Client: The target is an MmcQ/YjbR family DNA-binding protein from Bacillota: METRPYGELPLVFKLCGKVFAELYPEAGNYKITLKCEPTLADLYRRQFTDAVVRGYHCPRALWPYWNTVYFDKVPHDLIKRMIDHSYLEVVKKLTKVQRAGLPQNE

The starting nanobody, numbered sequentially rather than by an antibody scheme, is: QVQLVESGGGSVQAGGSLRLSCAASGNTSSVFAYGWFRQGPGKEREGVASIYFDGILTYYTDSVKGRFTISQDNAKNTIYLQMNSLKPEDTAMYFCAGKGYVRRGGRVVGTFDYWGRGTQVTVSS

Computed backbone of the complex, before any changes:
């Protein structure tokens, strides 16, 4: 299929207007940019030095909070947990009304 | 190798609903993304909806947002497209697609795109 079947890249995933994932699902550079609690974000970058880096095109102020993950280089179940973690980090920034509107256990 | 077989197409009146199915078989554990694409008369093929990482992320083109739902049943290796509030503009051949890792020596060296043969959806006014 063509490289941009869904519009422009990256694919942007939002929760109540807030981004929690930016995905490049194309050949040559499979990566996803995700929000992460700063201590854990640093741990992942140290543990996976080739595969987890500071957020792609992120300004320096956001470096503690966002990682870019080359998802073809990490275990599949770990990438799923990283995505879930990013979602939950964004949930922390929502109002009580916004949280009440979410699917159960989100 | 992965095989994709679509079903569920047909003719409906505007405002109606259809559910498309895409049965996946073969080395499906290597597939990290599935999607539905469509090609209407005289148009280029376009993406409709996609689903990533065993169902965790879903994406929709703007023209179907709120009307179509993509889902994945991992136990059945089947991807669905629930199409509600159908419009004549949704008339097209609908294709299931998948993108899977290609591995050599345990390392990912690329990806491969898999395509179904398509199923026709016709929406009449």
């Amino acid at each position: 299929m063509e490289t941009r079947p869904y519009g422009e890249l990256p694919l942007v995933f939002k929760l109540c207007g807030k981004v929690f994932a930016e995905l490049y699902p194309e050949a040559g550079n499979y990566k996803i940019t995700l929000k992460c609690e700063p201590t854990l974000a640093d741990l992942y970058r140290r543990q996976f030095t080739d595969a987890v880096v500071r957020g792609y095109h992120c300004p320096r102020a956001l470096w503690p909070y966002w990682n870019t993950v080359y998802f073809d280089k990490v275990p599949h179940d770990l990438i799923k947990r990283m995505i879930d973690h990013s979602y939950l980090e964004v949930v922390k920034k929502l109002t009580k009304v916004q949280r009440a509107g979410l699917p159960q256990n989100e | 190798q992965v095989q994709l077989v679509e079903s569920g197409g047909g003719s409906v009146q505007a405002g109606g609903s259809l559910r498309l199915s895409c049965a996946a078989s073969g080395n499906t554990s290597s597939v990290f993304a599935y999607g539905w694409f469509r090609q209407g008369p005289g148009k280029e093929r376009e993406g409709v909806a996609s689903i990533y990482f065993d169902g965790i992320l879903t994406y929709y083109t703007d023209s179907v947002k709120g009307r179509f739902t993509i889902s994945q049943d991992n136990a059945k290796n089947t991807i669905y497209l629930q199409m509600n509030s159908l419009k004549p503009e949704d008339t097209a051949m609908y294709f299931c697609a998948g993108k899977g890792y290609v591995r050599r020596g345990g390392r990912v060296v690329g990806t491969f795109d898999y395509w179904g043969r398509g199923t026709q959806v016709t929406v009449s006014s």

Where do they meet?

Consultant: The nanobody's CDR2 covers a hydrophobic patch formed by target strand residues Leu11, Phe13, Phe20 and Leu23 and helix residues Ile79 and Ile83. CDR3 reaches target loop residues Tyr30 and Asp72. All structures and binding changes here are computed, not measured.

Client: What does S50N/Y59H do? In CDR2, Ser50 touches target Tyr6, and Tyr59 touches Tyr6, Leu11 and Phe13.

Consultant: It is predicted to be neutral, so the start remains the parent, the design each swap builds on. Asn50 adds a hydrogen bond to Tyr6, and His59 keeps all three partners, perhaps because it is still a flat ring.

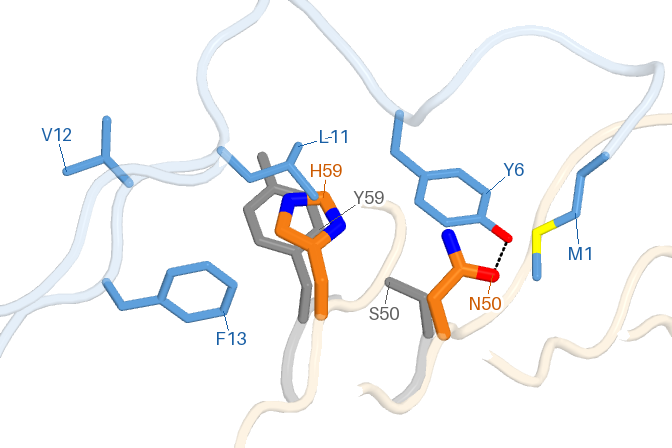
S50N/Y59H near target Tyr6, Leu11 and Phe13, with old side chains gray, new ones orange and target residues blue. Here and below, any dashes link polar atoms that lie close in one sampled model; some don't hold up in repeat predictions, and the text doesn't count them.

Client: And Y52L/Y59L? Tyr52, also in CDR2, lies against target Leu11, Phe13 and Leu23.

Consultant: The modelled interaction gets weaker. Leu52 only grazes Leu23, and Leu59 loses Tyr6. Leucine is hydrophobic, but probably lacks the rings' reach.

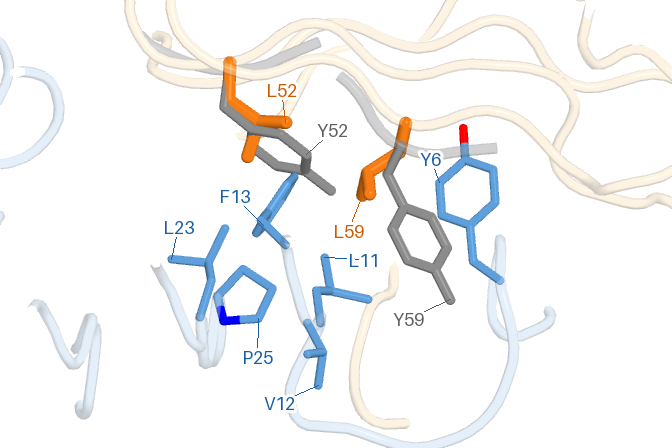
Y52L/Y59L near target Tyr6, Leu11, Phe13 and Leu23.

Client: How about Y101K/V109N in CDR3? Tyr101 contacts target Asp72, while Val109 has no steady partner.

Consultant: This is predicted to boost binding and becomes the parent. Lys101 brushes target Tyr30, Phe71 and His76, and Asn109 brushes Glu26 and Ala27. Such faint contacts do not explain the gain.

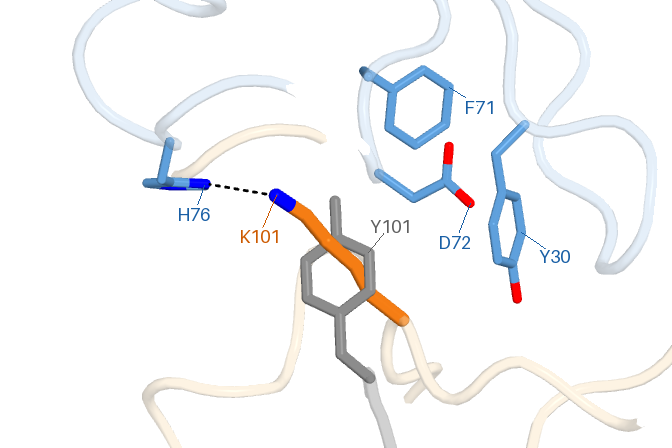
Y101K near target Tyr30, Phe71, Asp72 and His76.

Client: What about Y52V/K101L? Tyr52 now meets target Leu11, Leu23 and Pro25, and Lys101 has those light contacts.

Consultant: Predicted binding drops sharply. Leu101 settles against target Phe71 and Asp72, but Val52 retains only Leu23. The lost coverage at 52 may outweigh the new contacts.

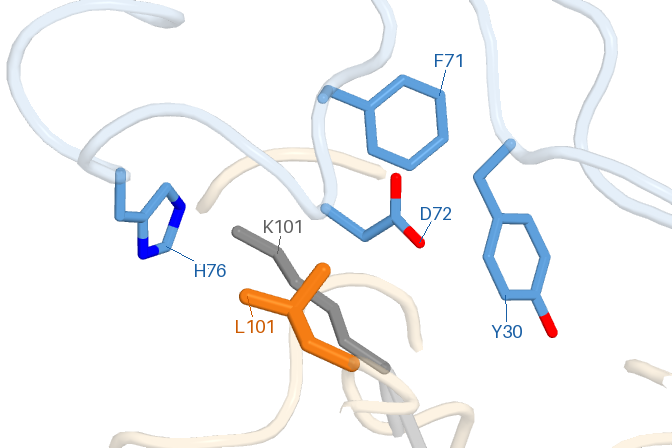
K101L near target Tyr30, Phe71, Asp72 and His76.

Client: And Y52W/K101Y, at the same positions?

Consultant: The modelled interaction is essentially unchanged, and the parent stays. Trp52 keeps the tyrosine's partners and adds target Tyr6, while Tyr101 meets Tyr30, Phe71 and Asp72. Position 52 seems to accept a larger ring, though several contacts elsewhere disappear.

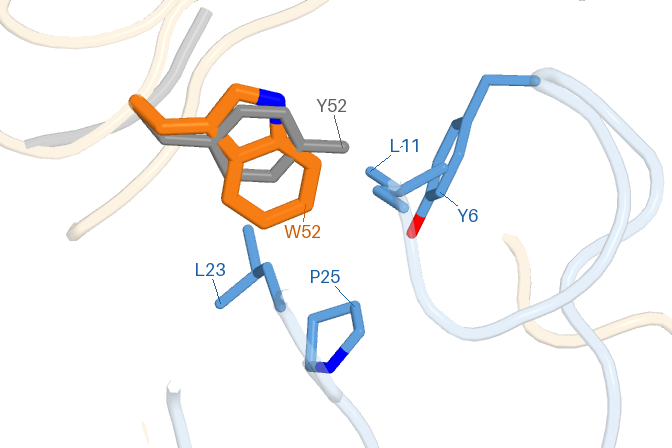
Y52W near target Tyr6, Leu11, Leu23 and Pro25.

Client: What happens with L57W/T58W in CDR2? Leu57 nestles against target Phe13, Phe20 and Ile83, and Thr58 skims Phe13.

Consultant: It is predicted to be strongly deleterious. The nanobody cannot be placed reliably, so any reason is tentative, but adjacent tryptophans may be too bulky here.

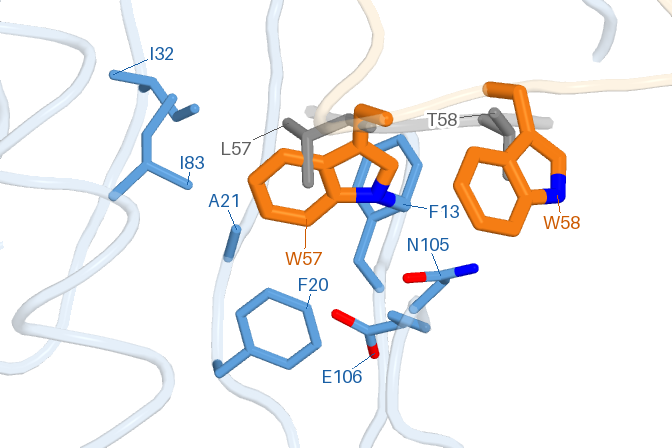
L57W/T58W near target Phe13, Phe20 and Ile83.

Client: And K101W/V108K? Lys101 skims target Tyr30, Phe71 and His76, and Val108 in CDR3 skims Glu26.

Consultant: The modelled interaction gets stronger, making this the parent. Trp101 rests against Phe71 and His76, while Lys108 finds no steady partner. The broad indole plausibly suits those rings, although binder Asp54 loses its hydrogen bond to His76 and neither swap is isolated.

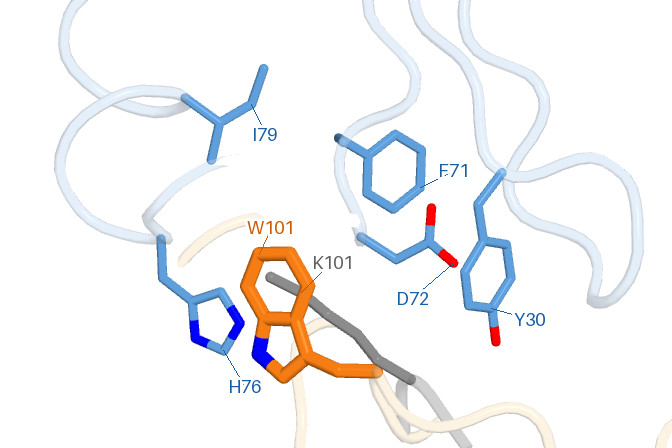
K101W near target Tyr30, Phe71 and His76.

Client: What of R103G/G110N in CDR3? Arg103 contacts target Ala27 and Gly28, and Gly110 grazes Glu2, Thr3 and Glu26.

Consultant: The pair is predicted to be beneficial and is carried forward. Gly103 only brushes Ala27 and Tyr30, but Asn110 reaches target Leu9. Binder Tyr59 and Lys99 gain hydrogen bonds to the backbone of target Tyr6 and Pro25, respectively, suggesting that the loops seat better.

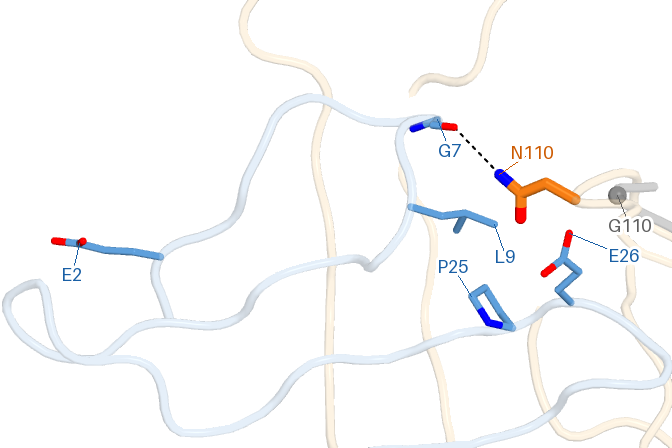
G110N near target Glu2, Leu9 and Glu26.

Client: And Y52V/T58I? In this parent Tyr52 touches target Leu11 and Leu23, and Thr58 skims Phe13.

Consultant: That is predicted to diminish binding. Ile58 adds no real contact, and Val52 again loses Leu11, probably being too short to span both leucines.

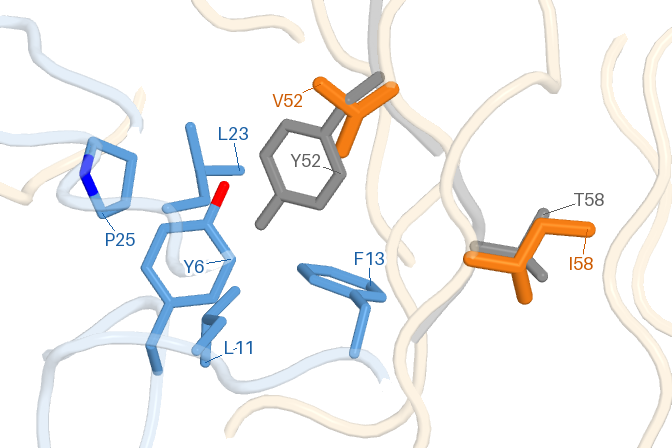
Y52V/T58I near target Leu11, Phe13 and Leu23.

Client: How does K108V/N110S fare? Lys108 now lies against target Glu26, and Asn110 against Leu9.

Consultant: Predicted binding hardly moves, so the parent is kept. Val108 grazes Glu26 and Ala27, and Ser110 grazes Pro5, Tyr6 and Glu26. Neither of the firmer contacts appears essential.

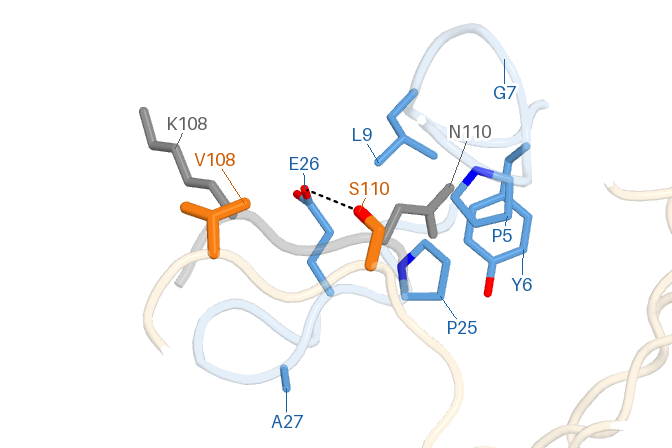
K108V/N110S near target Tyr6, Leu9, Glu26 and Ala27.

Client: And F53L/I56N in CDR2? Phe53 sits among target Leu23, Phe71, Ile79 and Ile83, and Ile56 meets Lys80 and Ile83.

Consultant: The modelled interaction gets much weaker, with no dependable placement. Shrinking one hydrophobic side chain and making another polar may leave the patch poorly covered.

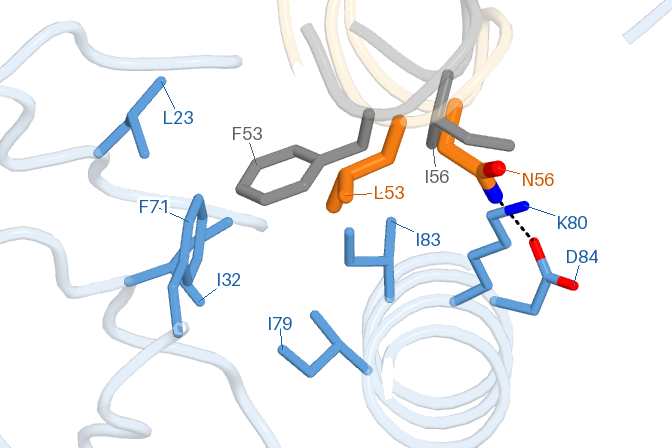
F53L/I56N near target Leu23, Phe71, Ile79, Lys80 and Ile83.

Client: What about I56N/G103L, with the same swap at 56? Gly103 lightly touches target Ala27 and Tyr30.

Consultant: It is predicted to be deleterious. Asn56 keeps target Lys80 and Ile83 and hydrogen-bonds to Asp84, while Leu103 meets Ala27. However, binder Tyr59 loses its backbone hydrogen bond and Asn110 leaves target Leu9, so the new bond may not repay the disturbance.

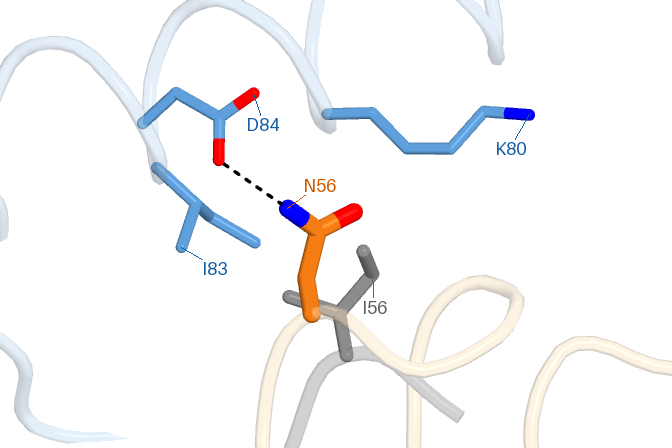
I56N near target Lys80, Ile83 and Asp84.

Client: And L57M/W101F? Leu57 contacts target Phe13, Phe20 and Ile83, and Trp101 now spans Phe71, Asp72 and His76.

Consultant: Modelled binding weakens. Met57 additionally reaches target Ala21, Leu23 and Ile32, but binder Ile56 leaves Lys80 and Ile83, and Phe101 loses Asp72. The longer methionine may shift CDR2, and the smaller ring covers less.

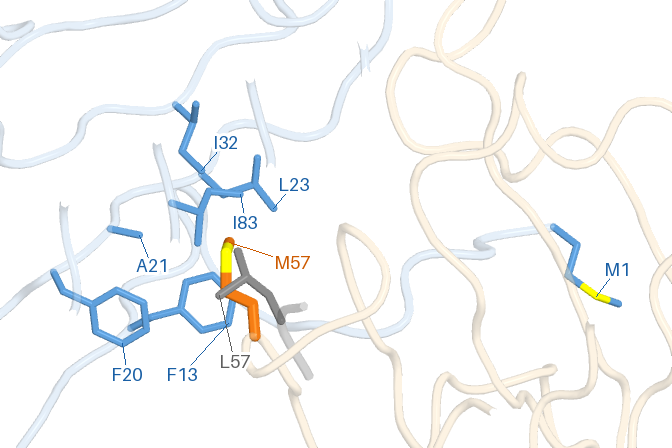
L57M near target Phe13, Phe20, Leu23, Ile32 and Ile83.

Client: What does W101N/K108H do? Besides Trp101, it replaces the lysine against target Glu26.

Consultant: It is predicted to diminish binding greatly. Asn101 only skims target Tyr30 and Asp72, and His108 skims Ala27. Since an earlier design tolerates losing Lys108, the missing indole is the likelier cause.

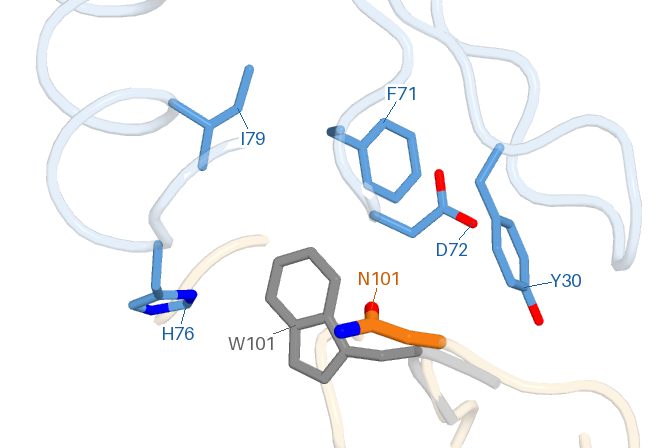
W101N near target Tyr30, Phe71, Asp72 and His76.

Client: And G100S/W101F? Gly100, next to that tryptophan, makes a backbone hydrogen bond to target Tyr30.

Consultant: The predicted loss is large. Ser100 forfeits that bond, Phe101 misses target Phe71, and binder Tyr59 and Lys99 lose their bonds to the target backbone. Glycine may permit a loop shape that serine resists.

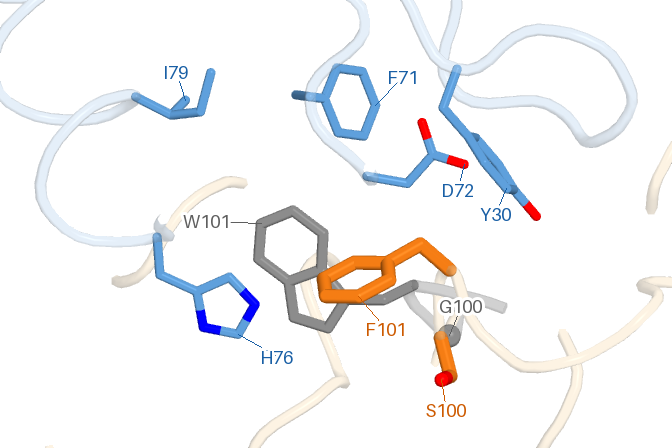
G100S/W101F near target Tyr30, Phe71, Asp72 and His76.

Client: How about L57R/N110D? Leu57 faces the target's hydrophobic patch, and Asn110 touches its Leu9.

Consultant: This is predicted to be highly deleterious, and the binding geometry is left uncertain. Both swaps bring charge to nonpolar partners, where shedding water would likely be costly.

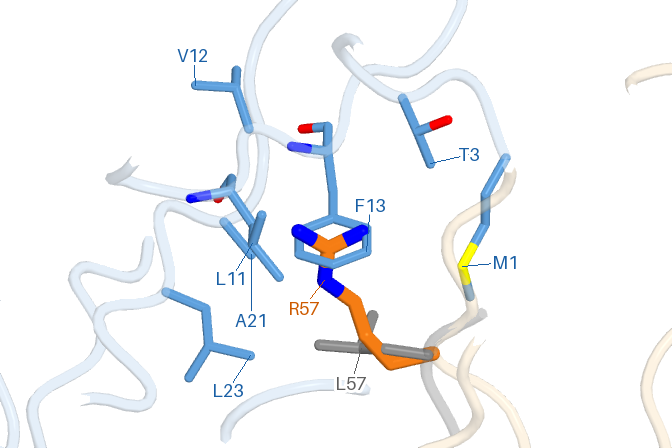
L57R laid onto the parent's pose, near target Leu11, Phe13 and Leu23.

Client: And L57F/N109F? Leu57 has its usual partners, and Asn109 grazes target Pro25, Glu26 and Ala27.

Consultant: The modelled interaction gets far weaker. Phe57 adds target Ala21 and Ile32, and Phe109 meets Glu26, but binder Tyr59 loses Phe13 and Asn110 loses Leu9. The extra bulk may displace neighbors.

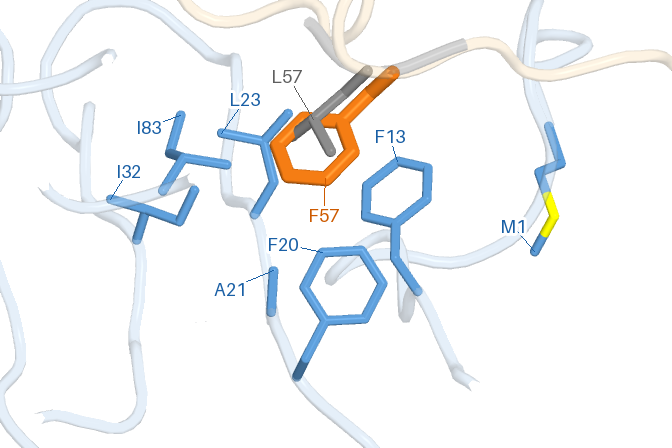
L57F near target Phe13, Phe20, Ala21, Ile32 and Ile83.

Client: What about I56Y/Y59E? Ile56 meets target Lys80 and Ile83, while Tyr59 covers Tyr6, Leu11 and Phe13 and bonds to Tyr6's backbone.

Consultant: Predicted binding declines. Tyr56 keeps both partners, but Glu59 merely brushes Tyr6 and Phe13. A carboxylate probably substitutes poorly for a ring on this nonpolar surface.

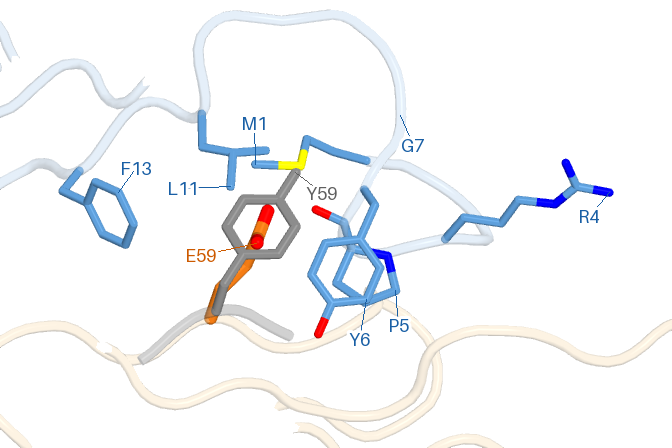
Y59E near target Tyr6, Leu11 and Phe13.

Client: And F53E/K99W? Phe53 sits among target Leu23, Phe71, Ile79 and Ile83. Lys99 in CDR3 contacts Pro25 and Tyr30 and bonds to Pro25's backbone.

Consultant: Binding is predicted to fall steeply, with no trustworthy pose. Glutamate would put charge in a hydrophobic pocket, and tryptophan may crowd the target loop.

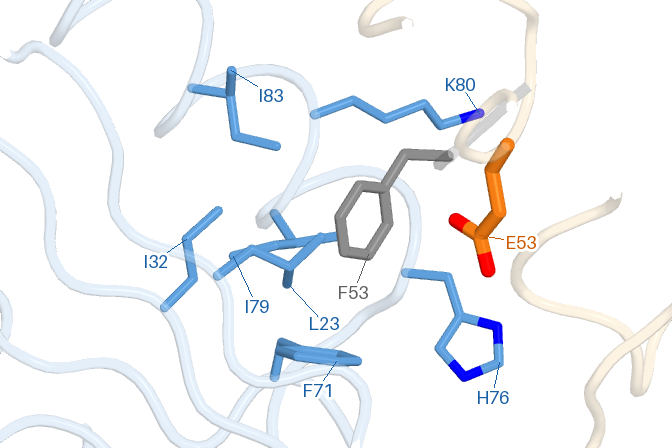
F53E laid onto the parent's pose, near target Leu23, Phe71, Ile79 and Ile83.

Client: Which design is best overall?

Consultant: The one carrying Y101W/R103G/V108K/V109N/G110N, all in CDR3. It has a confidently modelled interface and far stronger predicted binding than the start: QVQLVESGGGSVQAGGSLRLSCAASGNTSSVFAYGWFRQGPGKEREGVASIYFDGILTYYTDSVKGRFTISQDNAKNTIYLQMNSLKPEDTAMYFCAGKGWVGRGGRKNNTFDYWGRGTQVTVSS

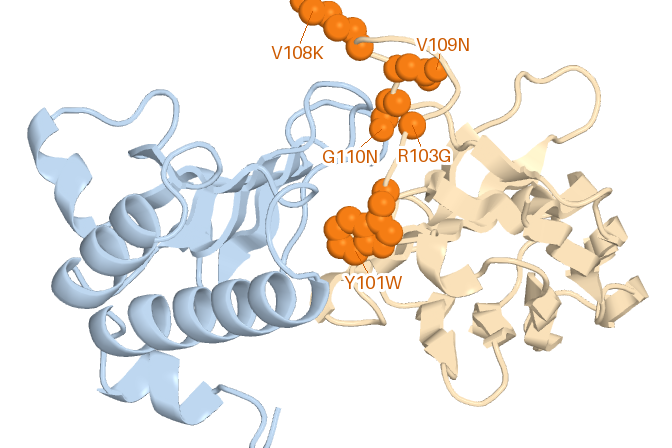
The final complex, with the target pale blue, the binder pale orange and changed side chains as orange spheres.

Client: So what does this target want from a binder?

Consultant: The predictions favor a close-fitting hydrophobic CDR2: large rings at 52 and 59 over the target's strands, Phe53 in the pocket, Ile56 against the helix and Leu57 beside Phe13 and Phe20. Binder Asp54 supplies a salt bridge to target Lys80. In CDR3 they favor Lys99 and Gly100 hydrogen-bonding to target Pro25 and Tyr30, and Trp101 across Phe71, Asp72 and His76, with more freedom at 108 and 110.

Because the swaps come in pairs, individual preferences remain inferences. Still, the predictions argue against shrinking binder residues 52, 53 or Trp101, enlarging Leu57, putting charge on the hydrophobic patch, or gaining contacts at the expense of the loops' existing fit.